User: The target is a bacterial DUF503 domain-containing protein.

Target sequence: MSQVIIEFAVGKPSSWLQEKLDGFVWVLDRNLRHNRLGQAEGCYEEGILQVRADGISLAEIRSLVDAFTESMRHHGERLIVHVREINAVE

Starting nanobody, numbered sequentially: QVQLQESGGGLVQAGGSLTLSCAVSGLTISTANVGWFRQAPGKEREFVAAIFGSDGSPYYTDSVKGRFTISRDNAKNTVFLQMNSLKPEDTAVYYCAAKERLGDDSTTFSSGEEYWGQGTQVTVSS

Modelled complex:
């Protein structure tokens, strides 16, 4: 079973950006919990918001992340984001 | 006591329009994240649209962009989903959900109480 990690390099985010990131984590977590596939959780530390998500494929998460970052770009926020998969086995 | 009550569902022909309403009591919507989710029979509940934060920025899932518009009326404490160009695949029970935004704590995300309505049925006939 794999876990997807989203890392937003946000530095010291404005309160506006914090609200949008909180909303993103909420919507993602709700989709995963409702379908009993997993959950998502965000943790901010030293300029990075790391979101850990279970129960979603890399392709699905990339689609959601792209939609979110495009929306943020239209509001003048250019986010640097990395999405990677962590496999539990060799 | 927080309550969310959806209304505006019904039967409509493909290509038609409906407006859903979510009347909220016990929680101020301008300080919350409010969104619409839908569940078709035998399918997983999915995100449709949300309106976030104090400025009310809207977000949409790809399949409804350009057809659906989320908005809110802070004076009536009500969130709306305008659904245009409806398709049979939009048929579902539509749920309103709200999440309180606790404080401005950047180290904790997706915290606070979460509330759901009972849903309103939207049926789009071909």
């Amino acid at each position: 079973m794999s876990q997807v990690i989203i890392e937003f390099a946000v530095g010291k985010p404005s309160s506006w950006l914090q609200e949008k990131l909180d909303g993103f984590v909420w919507v993602l977590d709700r989709n995963l919990r409702h379908n009993r596939l997993g959950q998502a959780e965000g943790c901010y530390e030293e300029g990075i918001l790391q979101v850990r998500a279970d129960g979603i494929s890399l392709a699905e998460i990339r689609s959601l992340v792209d939609a979110f970052t495009e929306s943020m770009r239209h509001h003048g926020e250019r986010l640097i984001v990395h999405v990677r998969e962590i496999n539990a086995v060799e | 006591q927080v309550q969310l009550q959806e209304s505006g569902g019904g039967l409509v022909q493909a290509g038609g329009s409906l407006t859903l309403s979510c009347a909220v009591s016990g929680l101020t919507i301008s300080t919350a994240n409010v969104g619409w989710f839908r569940q078709a029979p035998g399918k997983e509940r999915e995100f449709v649209a949300a309106i976030f934060g104090s400025d009310g920025s809207p977000y949409y899932t790809d399949s409804v962009k350009g057809r659906f518009t989320i908005s809110r009326d802070n004076a009536k404490n009500t969130v709306f989903l305008q659904m245009n160009s409806l398709k049979p695949e939009d048929t579902a029970v539509y749920y309103c959900a709200a999440k309180e935004r606790l404080g401005d704590d950047s180290t904790t995300f997706s915290s606070g109480e979460e509330y759901w309505g009972q849903g309103t049925q939207v049926t789009v006939s071909s």

Model: All structures and binding changes here are computed predictions, not laboratory measurements.

User: The first step is S110L in the binder's CDR3. The starting design has no reliable pose, so Ser110 has no assignable contacts. What's the binding verdict?

Model: Indifferent: no real change is predicted. The pose remains uncertain, and the starting design stays the incumbent, the best so far.

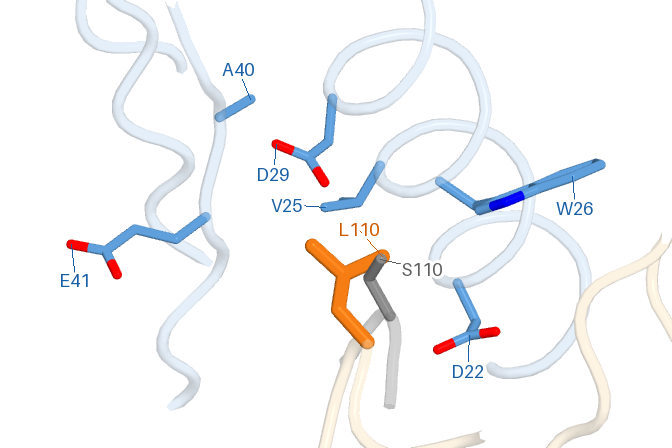
S110L near target Asp22, Val25 and Trp26, with the old side chain gray, the new one orange and target residues blue. Each close-up shows one of several predicted models, with close polar atoms joined by dashes; a bond that most other predictions lack is treated as absent in the text.

User: Is E114D, at an equally unplaced CDR3 residue, an upgrade or a downgrade?

Model: A predicted upgrade, and the new incumbent. Asp114 hydrogen-bonds to target Trp26 and forms a salt bridge with target Arg30. The charge is unchanged, so the shorter side chain probably positions it better.

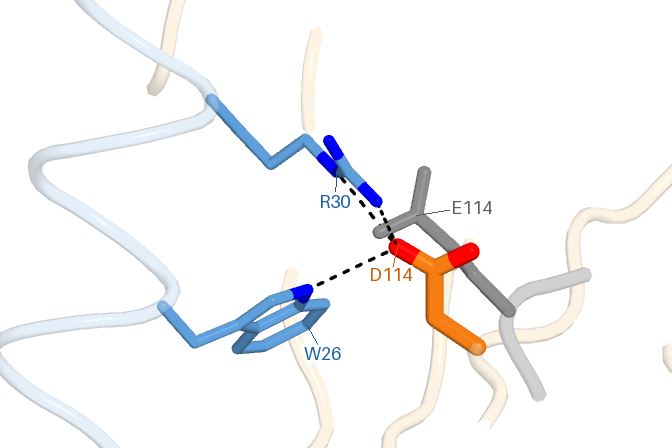
E114D with target Trp26 and Arg30.

User: In CDR2, Phe52 rests against target Lys20, Gly23, Phe24 and Val27, and Ser54 hydrogen-bonds to target Glu19. Does F52Y with S54G make the binder stick better?

Model: No, predicted binding is far worse, with no dependable pose. Burying a hydroxyl or loosening the loop could be responsible; the pair doesn't separate them.

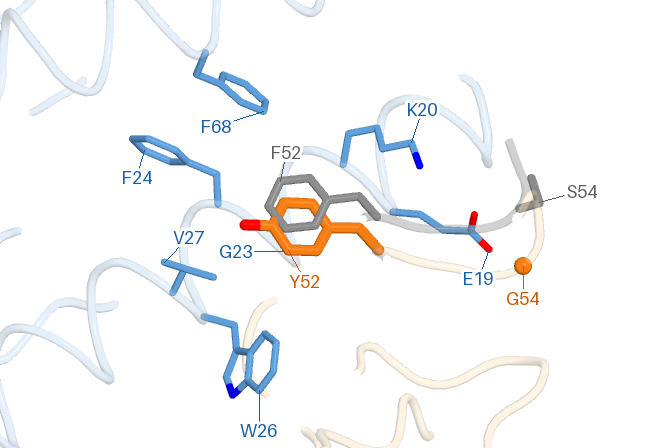
F52Y and S54G with target Glu19, Lys20, Phe24 and Val27.

User: Does N33H with D104V strengthen binding? CDR1's Asn33 touches target Trp26, while CDR3's Asp104 has no consistent partner.

Model: Yes, modelled binding strengthens, and both changes are kept. His33 lies against target Glu19, Asp22, Gly23 and Trp26, hydrogen-bonding to Asp22 and the Gly23 backbone. Val104 only grazes target Gln18, and binder Arg101 gains a salt bridge to target Glu19. The polar ring plausibly suits this partly acidic helix face, though neither change is isolated.

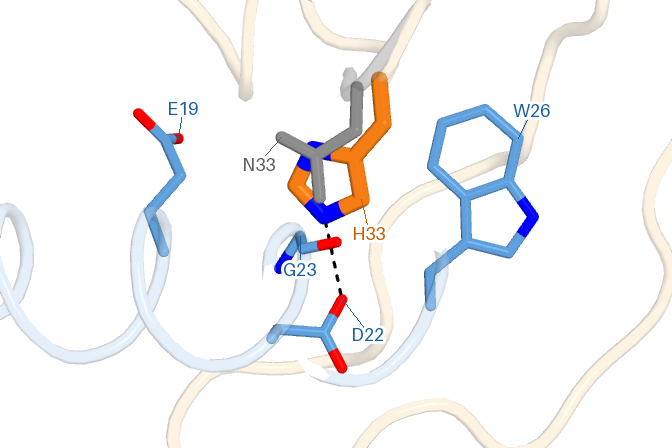
N33H with target Glu19, Asp22, Gly23 and Trp26.

User: Binder Ser110 now touches target Val25, and its backbone hydrogen-bonds to target Asp22. What's the verdict on S110G?

Model: Favorable: stronger predicted binding, so it carries forward. Gly110 keeps the backbone bond, and binder Leu102 now meets target Asp22. Glycine may let the loop settle more comfortably against the helix.

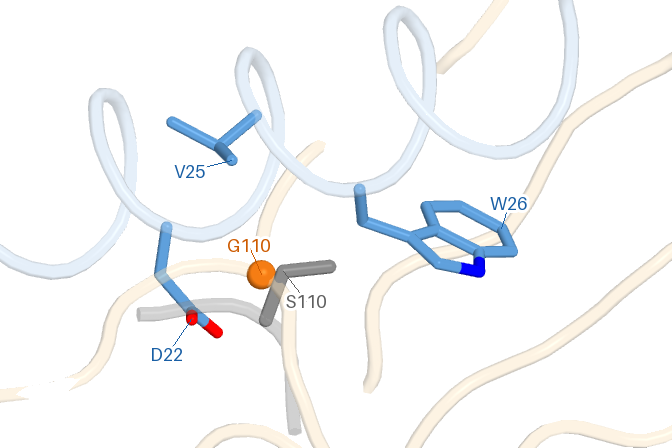
S110G with target Asp22, Val25 and Trp26.

User: CDR2's Ser57 touches and hydrogen-bonds to target His75. Is S57T an upgrade or a downgrade?

Model: An upgrade in the prediction, and it is kept. Thr57 loses the hydrogen bond but contacts both target Lys20 and His75, suggesting that its extra methyl group fills useful space.

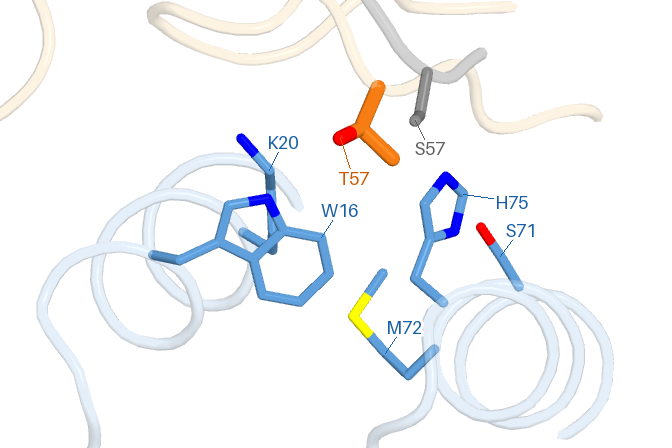
S57T with target Lys20 and His75.

User: Does F52L make the binder stick better? Its Phe52 ring covers target Lys20, Gly23, Phe24 and Val27.

Model: No, predicted binding stays roughly where it was, and Phe52 remains. Leu52 retains a backbone bond to target Lys20 but packs only against Gly23. A smaller nonpolar side chain apparently suffices.

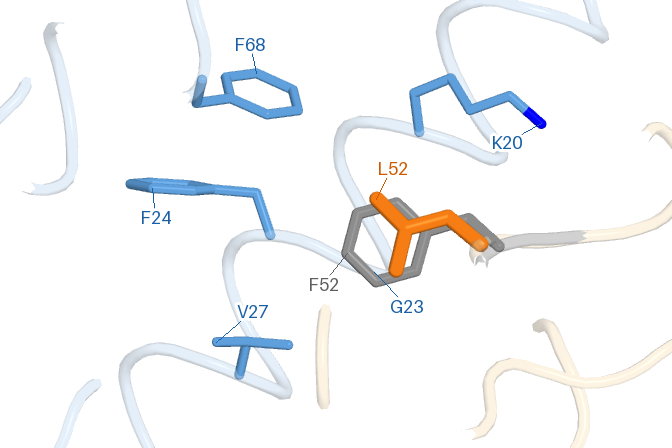
F52L with target Lys20, Gly23, Phe24 and Val27.

User: Does H33N with G110S strengthen binding? Binder His33 spans the target helix from Glu19 to Trp26, and Gly110 bonds to target Asp22.

Model: No, modelled binding gets weaker. Asn33 keeps only target Trp26, and Ser110 loses the backbone bond. Glycine already beat serine alone, so position 33 can't take all the blame.

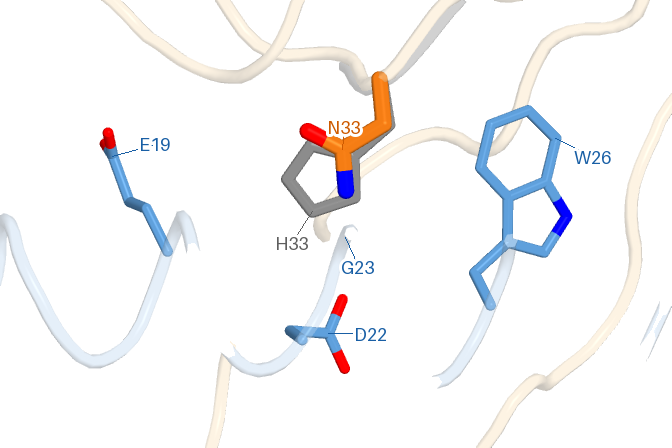
H33N with target Glu19, Asp22, Gly23 and Trp26.

User: CDR1's Val34 just brushes target Trp26. What's the verdict on V34L?

Model: Unfavorable: weaker predicted binding. Leu34 touches no more, while contacts elsewhere disappear, including binder Glu44's salt bridge to target Arg36. Extra bulk may shift neighboring binder residues.

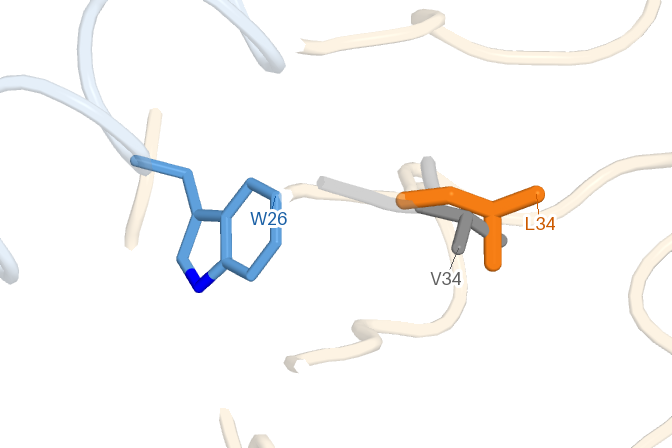
V34L with target Trp26.

User: CDR2's Tyr59 sits against target Phe24, Ala67 and Phe68 and hydrogen-bonds to the target's Leu64 backbone. CDR3's Leu102 touches target Asp22. Is Y59H with L102M an upgrade or a downgrade?

Model: A predicted downgrade. His59 bonds to target Ser71 but gives up tyrosine's contacts, while Met102 adds contact with target Gln18 and a backbone bond to Asp22. Leaving the hydrophobic patch is the likelier cause, though it isn't tested alone.

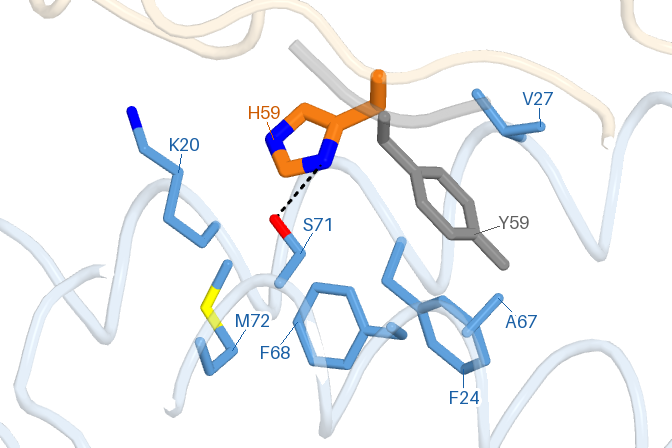
Y59H with target Phe24, Ala67, Phe68 and Ser71.

User: Does L102G with V104I make the binder stick better? Leu102 leans on target Asp22, and Val104 skims target Gln18.

Model: No, computed binding hardly moves, and neither is kept. Gly102 makes a backbone bond to target Asp22, perhaps offsetting the lost packing. Ile104 finds no lasting contact.

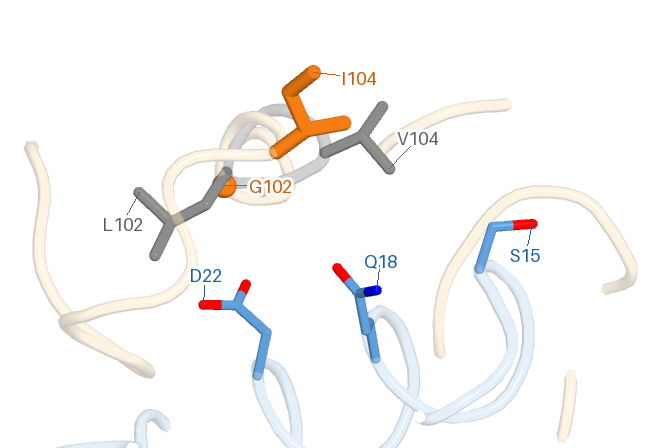
L102G and V104I with target Ser15, Gln18 and Asp22.

User: Does V34M with T107F strengthen binding? Val34 grazes target Trp26, and CDR3's Thr107 pairs backbone to backbone with target Tyr44.

Model: No, predicted binding weakens, even though Phe107 keeps that pairing and adds packing against Tyr44. Met34 still scarcely reaches target Trp26. As with leucine, bulk at 34 is a plausible culprit.

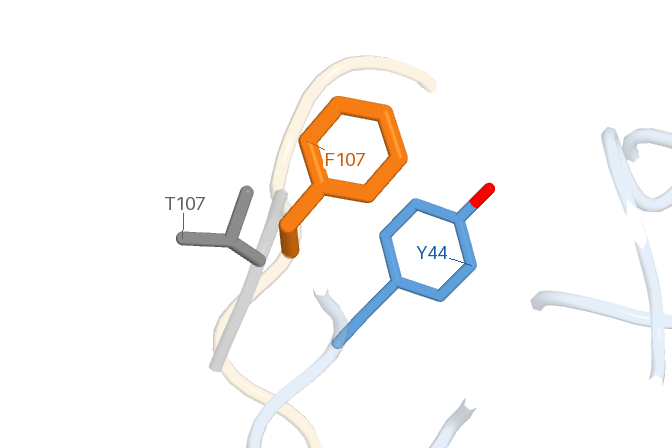
T107F with target Tyr44.

User: In CDR3, Arg101 forms a salt bridge with target Glu19, and Glu113 has no regular target partner. What's the verdict on R101A with E113P?

Model: Favorable: stronger predicted binding, and both join the incumbent. Ala101 only brushes target Glu19 and Asp22, and Pro113 makes no stable contact. The contacts don't explain the gain; a change in loop shape or stiffness might.

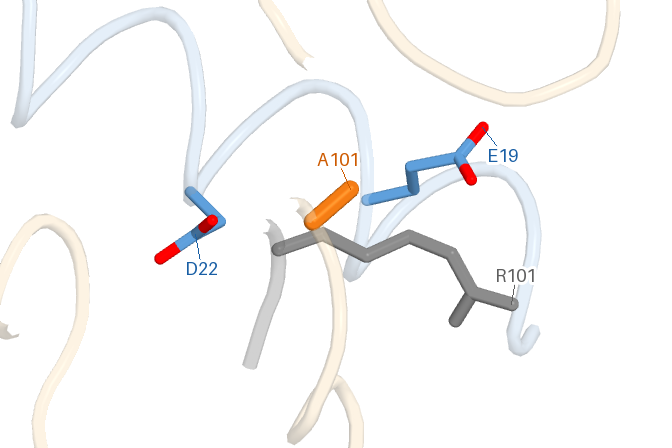
R101A with target Glu19 and Asp22.

User: The backbone of CDR2's Pro58 hydrogen-bonds to target Ser71. Is P58G an upgrade or a downgrade?

Model: A downgrade, as modelled. Gly58 loses that bond, and binder Gln39 loses its bond to target Asn35. Proline's rigidity probably holds this stretch in position.

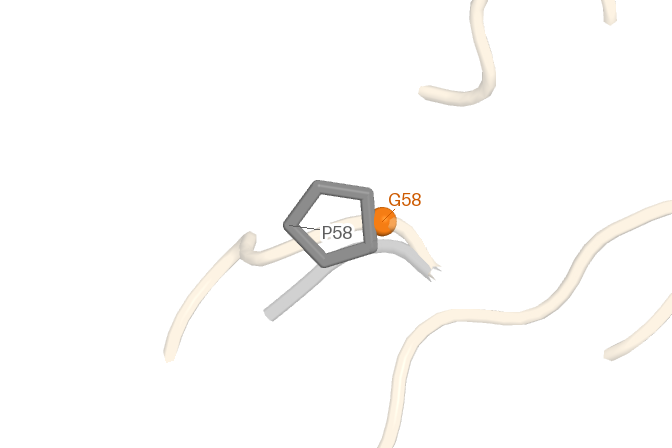
P58G, with no target residue close enough to draw.

User: CDR3's Gly103 has no persistent target contact. Does G103N make the binder stick better?

Model: No, expected binding is much the same, so Gly103 stays. Asn103 finds no partner either, which may be why it matters little.

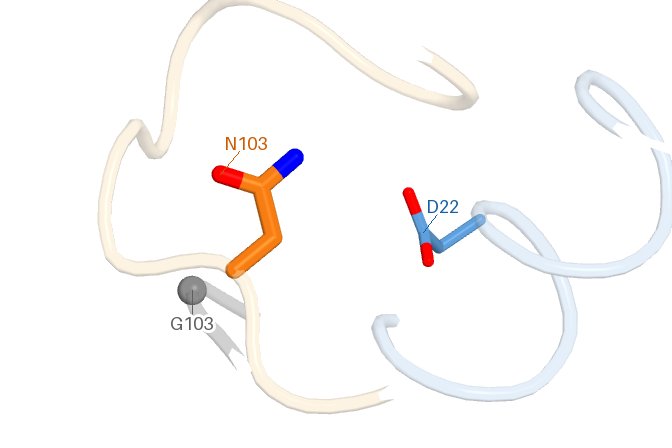
G103N with target Asp22.

User: CDR3's Ser111 lightly touches target Asp22. Does S111D strengthen binding?

Model: No, predicted binding stays about the same, and the incumbent stands. Asp111 also just grazes target Asp22, perhaps too loosely for the like charges to matter.

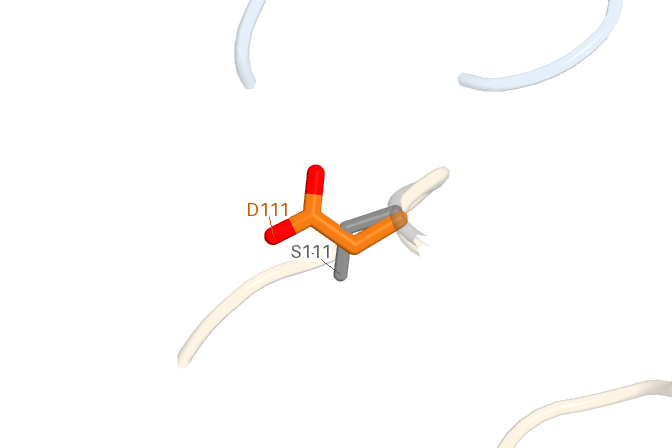
S111D, with no target residue near enough to show.

User: What's the verdict on P58G with T108V? Pro58 bonds to target Ser71, and CDR3's Thr108 brushes target Gly42.

Model: Unfavorable: weaker computed binding. Gly58 again loses the bond, and Val108 adds no contact. Since P58G alone also fares worse, it probably accounts for this.

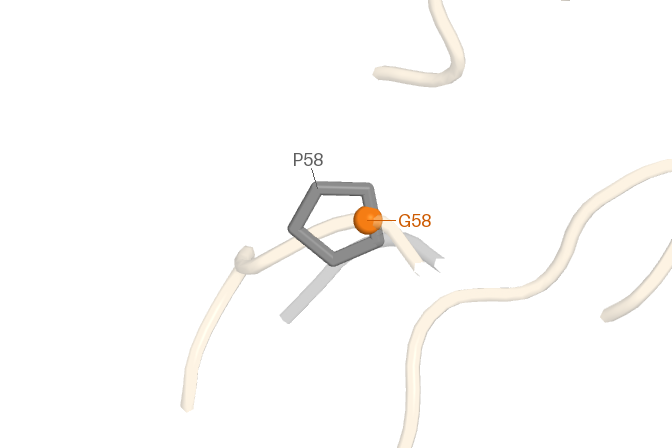
P58G, with no target residue within drawing range.

User: Is F52R an upgrade or a downgrade? Binder Phe52 still covers target Lys20, Gly23, Phe24 and Val27.

Model: A large predicted downgrade, leaving no trustworthy pose. Arginine would likely bury a positive charge on a nonpolar patch beside target Lys20.

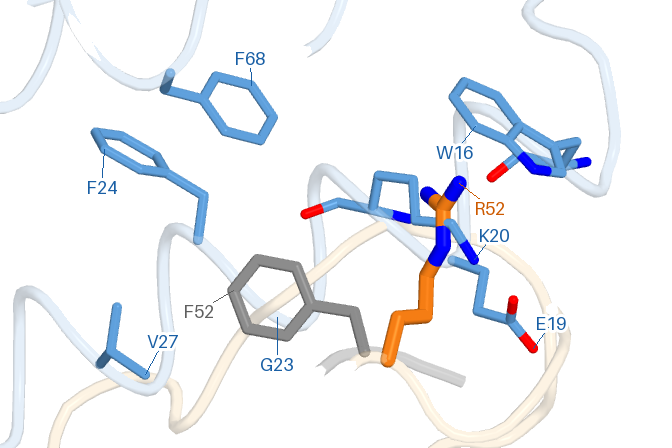
F52R laid onto the earlier design's pose, with target Lys20, Gly23, Phe24 and Val27.

User: Which design is best overall?

Model: The incumbent carrying N33H, S57T, R101A, D104V, S110G, E113P and E114D. Its interface is confidently modelled, and its predicted binding is far better than the starting design's.

Final sequence: QVQLQESGGGLVQAGGSLTLSCAVSGLTISTAHVGWFRQAPGKEREFVAAIFGSDGTPYYTDSVKGRFTISRDNAKNTVFLQMNSLKPEDTAVYYCAAKEALGVDSTTFGSGPDYWGQGTQVTVSS

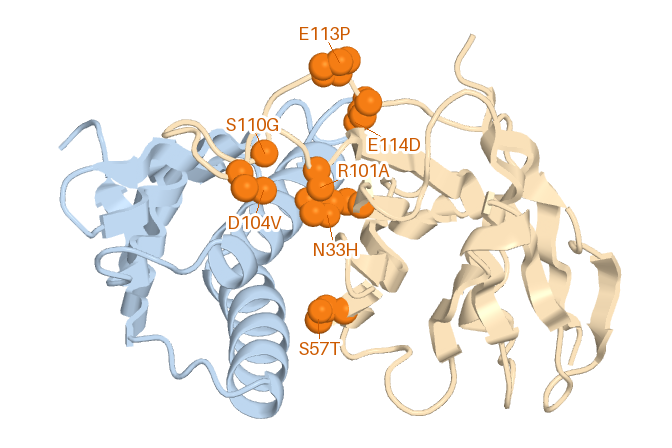
The final complex, with the target pale blue, the binder pale orange and side chains that differ from the start as orange spheres.

User: What does this target want from a binder?

Model: The predictions favor a close fit along the target helix from Gln18 to Asn31. On the binder, that means a short acid at 114 for target Trp26 and Arg30, glycine at 110 beside target Asp22, a nonpolar phenylalanine or leucine at 52, and probably histidine at 33. Toward the target helix bearing Phe68 and Ser71, they favor binder Thr57, a rigid Pro58 and probably the aromatic Tyr59.

Binder Phe109 also covers target Leu21, Val25, Tyr44 and Leu49, binder Lys99 pairs with target Asp22, and framework Phe37 and Phe47 meet target Val27, though no step tests these.

The predictions argue against arginine at 52, glycine at 58 and larger side chains at 34. With less certainty, because each comes paired with another change, they also discourage tyrosine at 52 and histidine at 59.